Scientist: The target is DNA polymerase-3 subunit epsilon from Sphingomonas.

Target sequence: MRRLVNVCDTEGTGLNEPEHRLIEICCRLYDLDTEELVKGFVWRCNPLRKIDASAQKVHGIRLDDLANEPTFDVIAPQVRGVIEHPEVVLVVAHNGDGYDFPFLKRELERVGQRTTWPATYDTMMKGRWATANGKLPRLQELATCCDVPYDRAKAHAAEYDVDVLAQCLFVGRRLNWFNLPTGPQSK

Starting minibinder: MIEELKMMIKAIKRMIRVAKVMLKNVEEDPDTPENKKEIKELKANLIDLKALLRIVEKMLKEAQ

Folding the sequences together gives this model.
Amino acid sequence: MRRLVNVCDTEGTGLNEPEHRLIEICCRLYDLDTEELVKGFVWRCNPLRKIDASAQKVHGIRLDDLANEPTFDVIAPQVRGVIEHPEVVLVVAHNGDGYDFPFLKRELERVGQRTTWPATYDTMMKGRWATANGKLPRLQELATCCDVPYDRAKAHAAEYDVDVLAQCLFVGRRLNWFNLPTGPQSK
Amino acid sequence: MIEELKMMIKAIKRMIRVAKVMLKNVEEDPDTPENKKEIKELKANLIDLKALLRIVEKMLKEAQ
Repeated sequence: MRRLVNVCDTEGTGLNEPEHRLIEICCRLYDLDTEELVKGFVWRCNPLRKIDASAQKVHGIRLDDLANEPTFDVIAPQVRGVIEHPEVVLVVAHNGDGYDFPFLKRELERVGQRTTWPATYDTMMKGRWATANGKLPRLQELATCCDVPYDRAKAHAAEYDVDVLAQCLFVGRRLNWFNLPTGPQSK
Repeated sequence: MIEELKMMIKAIKRMIRVAKVMLKNVEEDPDTPENKKEIKELKANLIDLKALLRIVEKMLKEAQ
């Protein structure tokens, strides 16, 4: 059975606080053995609230862009299905422990989607090797250390950030800078 | 021992490259107190890394 890694990124109306809502979710499933993209998913949703100015400044998504998108409850079963995908052995995000994972879990729970998660991996918490002083790395520091191209003009677009992160994940694994908790799998 | 020193030099050079990229980026960003502090930290880190590189390069030269 092939083993997949779900590399994900999310954008919201603000920080990970209960009043905030997810507006964009990107999941890309990569084959752990071939390192190739198998399938990608992007969902946008109408948060039914304003987007904090600081969040909009970062990701550039306007509330008007989301007016015709479904609400999160409509897309949530598909999001849950990708997280629970039987071949997925790991879900990865940069600062996932601090943002993406709890935000996704809260939003899924809010709309009644009880979700069983595979192992998770936070590339920020595991990436201190990418900074000179051992600080938690920004995605660009990780990319620079791994020789992965990083265009600041494209940053915070979910698909771009996921692509950069996936490249860093696999470079770091090959060099034993990341130690992924994926264990042996049946063949 | 020579191979360990070579690996250390590569790692130090990589960290210098990261710090230089980040310094350039922060210098292009808005002039905020947070960014001023980060510039100072990155410049201090670069000084320390360059000094360490010189030490390890000397050690490698002496071991050869």

Every structure and binding outcome here comes from prediction rather than measurement.

In the first helix, binder R14 rests against target C145 and W177. Does R14L make the binder bind better?

Colleague: No, it is predicted to bind worse, and no reliable pose emerges. Leucine may lack the reach or charge this site favors.

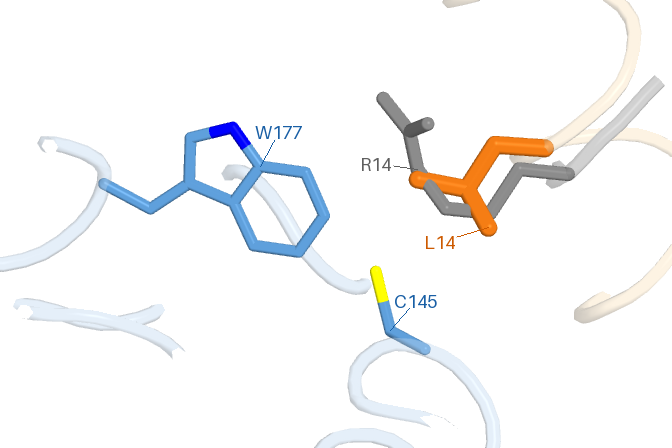
R14L near target C145 and W177, with the old side chain gray, the new one orange and target residues blue. Each close-up shows one of several predicted models, with close polar atoms joined by dashes; the text goes by what most predictions agree on, which may be fewer bonds.

Scientist: Binder R17, in the first helix, hydrogen-bonds to the target's T144 backbone and salt-bridges to its D147. Binder N45, in the second, grazes target N133. Would R17K/N45E impair recognition?

Colleague: No, predicted recognition improves, making this the parent. K17 keeps the bridge and lies against target T144, while E45 meets target A132. Binder R14 loses target C145, and binder E41 its bridge to target K135. Either mutation could be responsible for the gain.

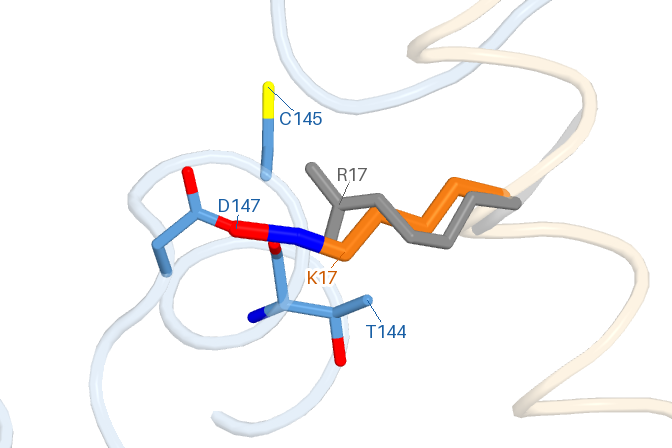
R17K with target T144, C145 and D147.

Scientist: In the second helix, binder E38 salt-bridges to target R138. How does E38F change affinity?

Colleague: It is expected to lower it sharply. The binder has no dependable placement, plausibly because phenylalanine cannot supply the opposing charge.

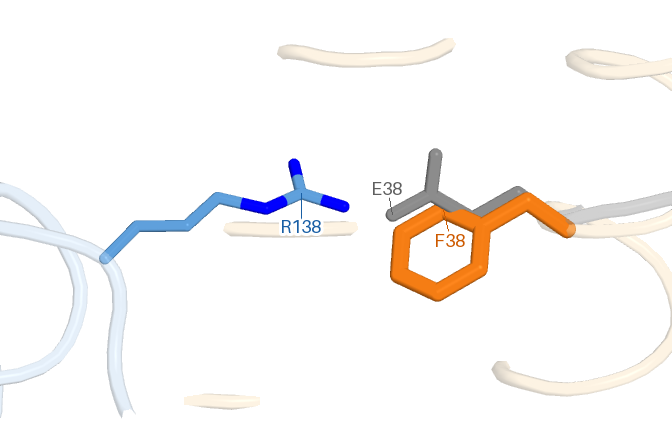
E38F overlaid on the earlier pose, with target R138.

Scientist: Binder V18, in the first helix, nestles against target E141, T144 and C145. Is V18S tolerated without loss of affinity?

Colleague: No, much of the predicted affinity is lost, and the pose is uncertain. Small, polar serine probably fills this spot poorly.

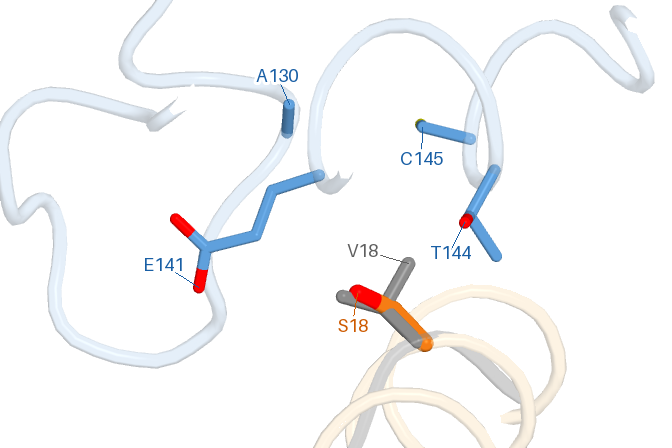
V18S overlaid on the earlier pose, with target A130, E141, T144 and C145.

Scientist: One turn along, binder V21 touches target T144. Does V21Y improve binding?

Colleague: No, modelled binding is far worse, with no clear docking arrangement. The tyrosine ring may be too bulky here.

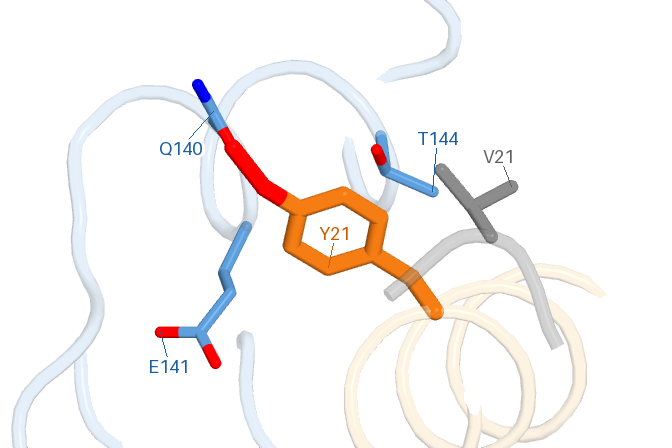
V21Y with target Q140, E141 and T144.

Scientist: Binder K17 contacts target T144 and pairs with target D147. Is it true that K17Q would impair recognition?

Colleague: True, and severely, in the prediction. No trustworthy pose remains. Arginine and lysine both form the salt bridge, so neutral glutamine probably suffers for lacking their charge.

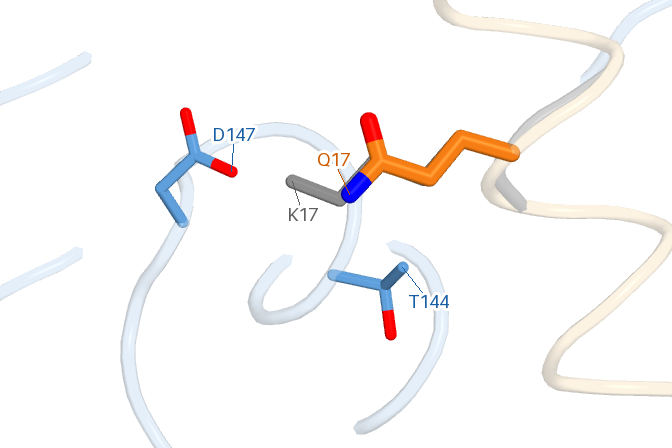
K17Q overlaid on the earlier pose, with target T144 and D147.

Scientist: In the binder's loop, D29 forms a salt bridge with target R152. What does D29E do to affinity?

Colleague: Computed affinity falls steeply, leaving the pose unresolved. The charge is the same, so the extra length may disturb the loop or the bridge, though the contacts don't settle it.

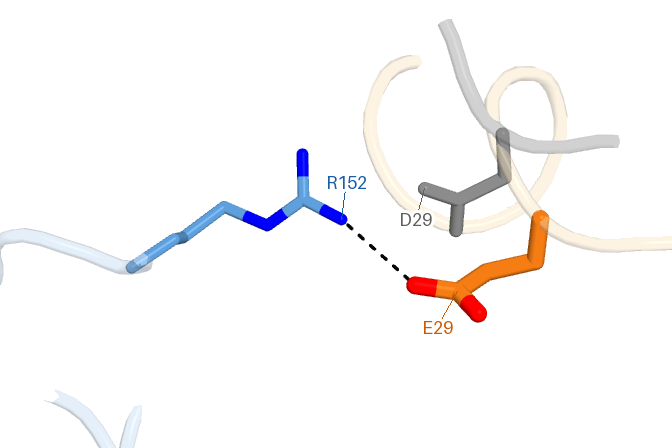
D29E with target R152.

Scientist: Binder E45 lies against target A132. Can it become arginine, E45R, without losing affinity?

Colleague: No, the predicted loss is large, and placement becomes unreliable. A positive charge may be unwelcome near the target loop that carries K135 and R138.

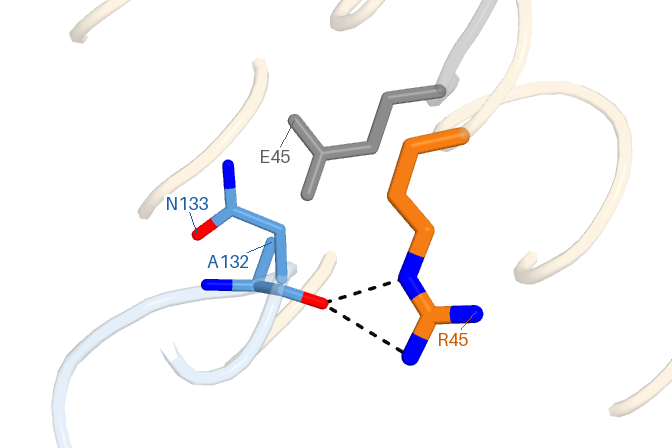
E45R with target A132 and N133.

Scientist: Back to binder E38 and its bridge to target R138. Does E38N bind better?

Colleague: No, it is modelled as binding worse, without a convincing pose. Both a polar and an aromatic replacement fall short, suggesting that glutamate's charge or reach matters.

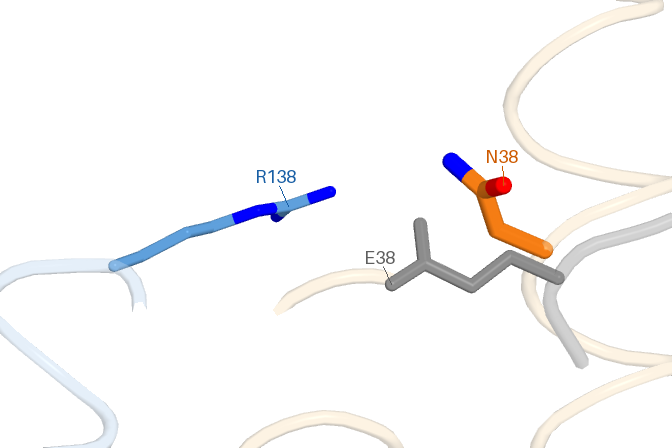
E38N with target R138.

Scientist: Binder R14 touches target W177. Binder N25, late in the first helix, hydrogen-bonds to target Q140 and meets target R152 through packing and a backbone hydrogen bond. Would R14K/N25T impair recognition?

Colleague: No, predicted recognition stays about steady, and the parent is kept. K14 contacts target C145, hydrogen-bonds to its backbone and bridges to target D147. T25 keeps the bond to target Q140 and rests against it and target R152, while binder V21 also reaches Q140. The mutations could each be neutral or could offset one another.

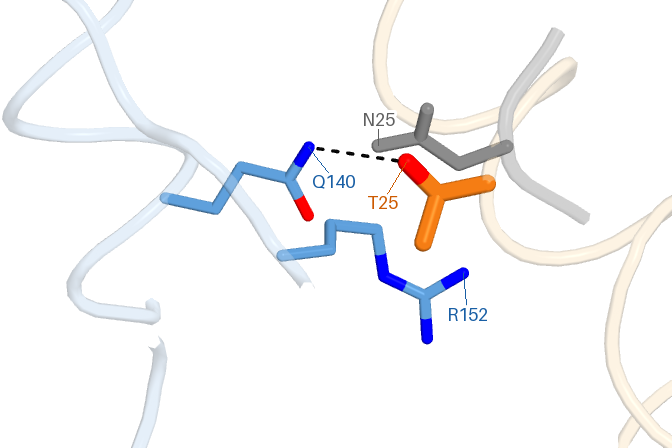
N25T with target Q140 and R152.

Scientist: Binder M22, in the first helix, lies across target R138, Q140 and E141, and binder E45 touches target A132. How does M22N/E45L change affinity?

Colleague: It is expected to lower it greatly, and no credible pose appears. Asparagine may be too short to replace methionine, but this round cannot separate the two mutations.

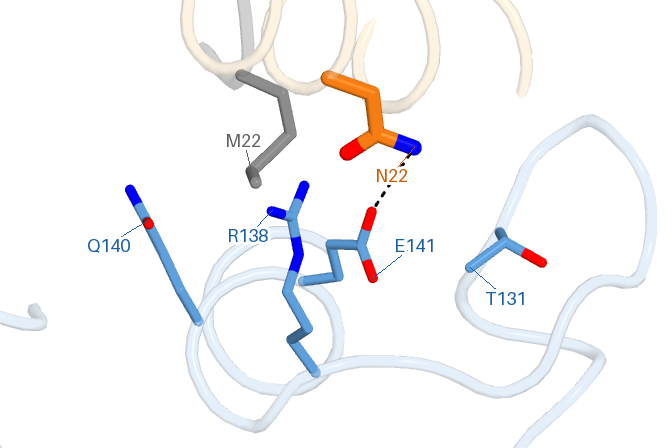
M22N with target T131, R138, Q140 and E141.

Scientist: Is M22Q tolerated, given that same methionine's contacts with target R138, Q140 and E141?

Colleague: Yes, and predicted affinity even improves greatly, so this becomes the parent. Q22 sits against target T131 and E141 and hydrogen-bonds to the target's N133 and A132 backbone. Binder R14 gains packing and a backbone hydrogen bond with target C145, plus a bridge to target D147. Binder M15 loses target A130 and T131, and binder V18 loses target E141. Glutamine's amide seems to anchor the target loop through bonds that methionine doesn't offer.

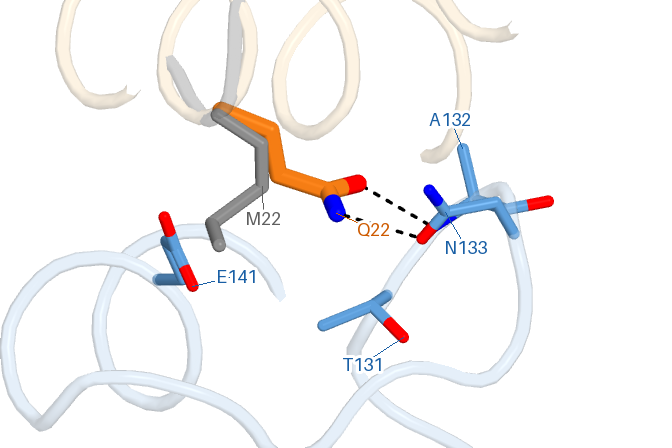
M22Q with target T131, A132, N133 and E141, the old binder overlaid on the new pose.

Scientist: Binder V21 now leans on target Q140. Does V21K strengthen binding?

Colleague: No, computed binding is much weaker, with no settled pose. Together with tyrosine, lysine suggests that this position needs something compact.

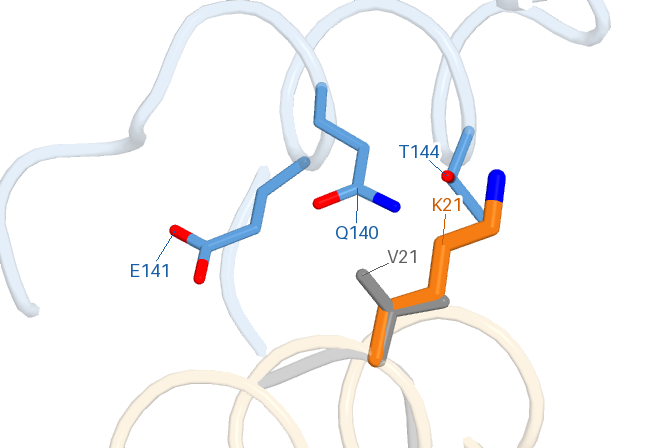
V21K overlaid on the earlier pose, with target Q140, E141 and T144.

Scientist: Binder N25 now touches target R138 and hydrogen-bonds to target Q140 and E141. Would N25S harm recognition?

Colleague: Yes, predicted recognition suffers badly, and the pose is in doubt. Serine may be too short to maintain both bonds. The similarly short threonine appeared tolerable, but in another parent and alongside R14K.

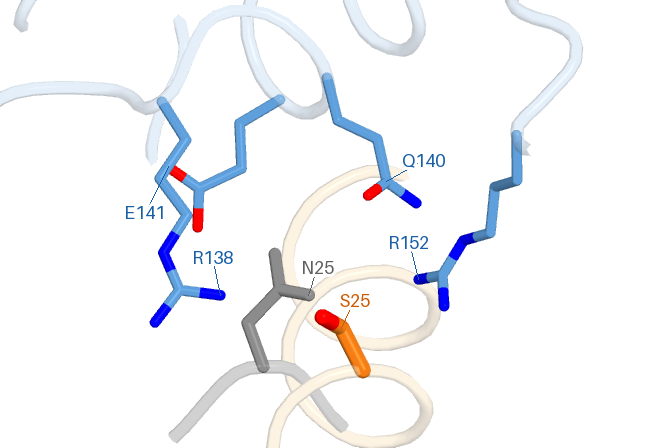
N25S with target R138, Q140, E141 and R152.

Scientist: Binder R14 contacts target C145 and W177, bonds to the C145 backbone and bridges to target D147. How does R14P affect affinity?

Colleague: It lowers it, according to the prediction. P14 only brushes target C145. Losing the other contacts is the likely cost, and proline may also distort the helix.

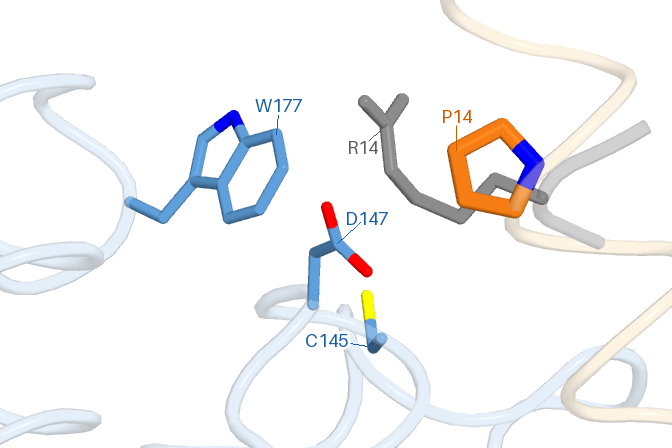
R14P with target C145, D147 and W177.

Scientist: In this parent, binder E45 hardly reaches target A132. Is E45I tolerated?

Colleague: Yes, and modelled affinity rises, giving a new parent. I45 fits against target A132 and N133. A branched, nonpolar side chain probably covers this loop better than glutamate does.

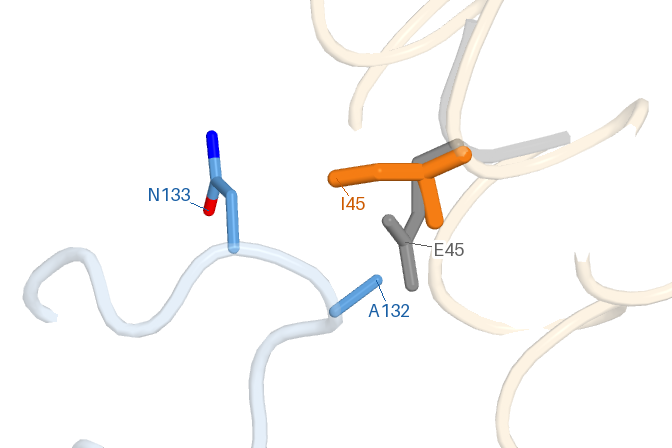
E45I with target A132 and N133.

Scientist: Binder D29 now pairs with target R138, and binder L42, in the second helix, touches target N133. Does D29W/L42Y bind better?

Colleague: No, it is predicted to bind far worse and cannot be placed reliably. The lost charge, crowding by either ring, or both could be responsible.

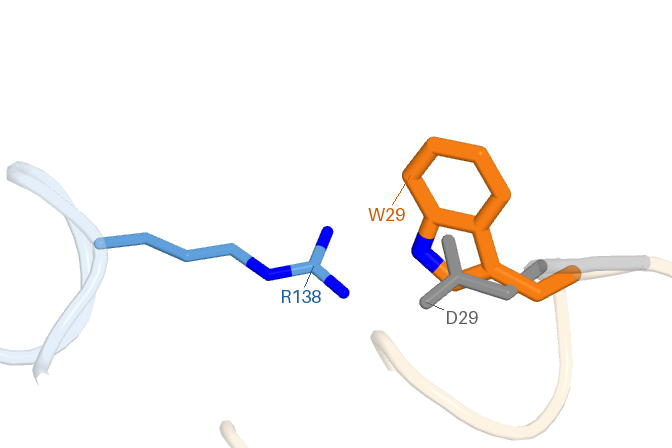
D29W overlaid on the earlier pose, with target R138.

Scientist: Binder Q22 contacts target T131 and E141 and bonds to the target's N133 and A132 backbone. Would Q22T impair recognition?

Colleague: Yes, the predicted impairment is large. T22 touches and hydrogen-bonds to target E141 but misses the loop. Binder V18 trades target T131 for E141, and binder N25 loses target R138 and E141, although binder E41 regains its bridge to target K135. Glutamine's reach to the loop appears to matter.

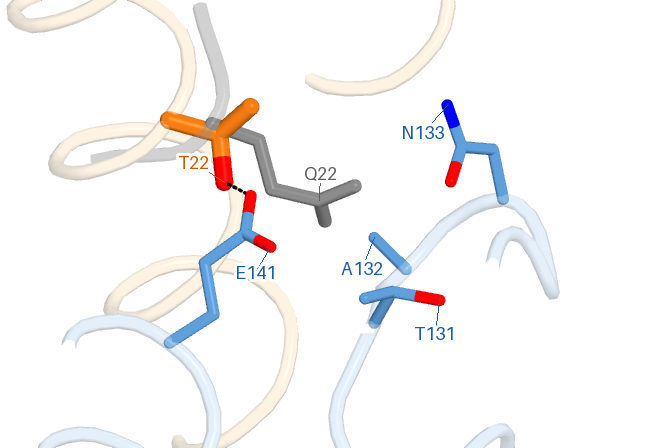
Q22T with target T131, A132, N133 and E141.

Scientist: Which design comes out best overall?

Colleague: The one carrying R17K/M22Q/N45I relative to the start. It is predicted to bind far better, with a confidently modelled interface.

Final sequence: MIEELKMMIKAIKRMIKVAKVQLKNVEEDPDTPENKKEIKELKAILIDLKALLRIVEKMLKEAQ

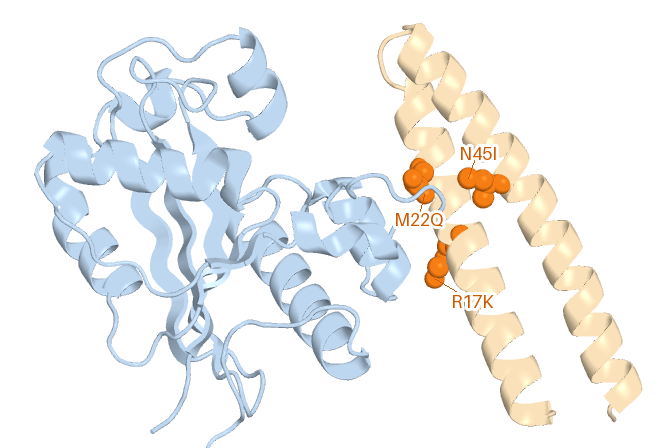
The final complex, with the target pale blue, the binder pale orange and side chains that differ from the start as orange spheres.

Scientist: So what does this target want from a binder?

Colleague: On the binder's first helix, the predictions favor long, positive side chains at 14 and 17, facing target D147, and compact valines at 18 and 21, against target T144. They favor glutamine at 22, bonding to the target's A132 and N133, and asparagine at 25, bonding to its Q140 and E141.

Beyond that helix, they favor aspartate at binder position 29, paired with a target arginine, and isoleucine at 45, covering target A132 and N133. Glutamate is preferred at binder position 38, which first pairs with target R138 and ends up against target N133 and K135.

They argue against removing the charges at binder positions 14, 17 and 38, putting short polar residues at 18 or 22, or using serine at 25. Large side chains at 21, a longer acid at 29 and arginine at 45 are also disfavored.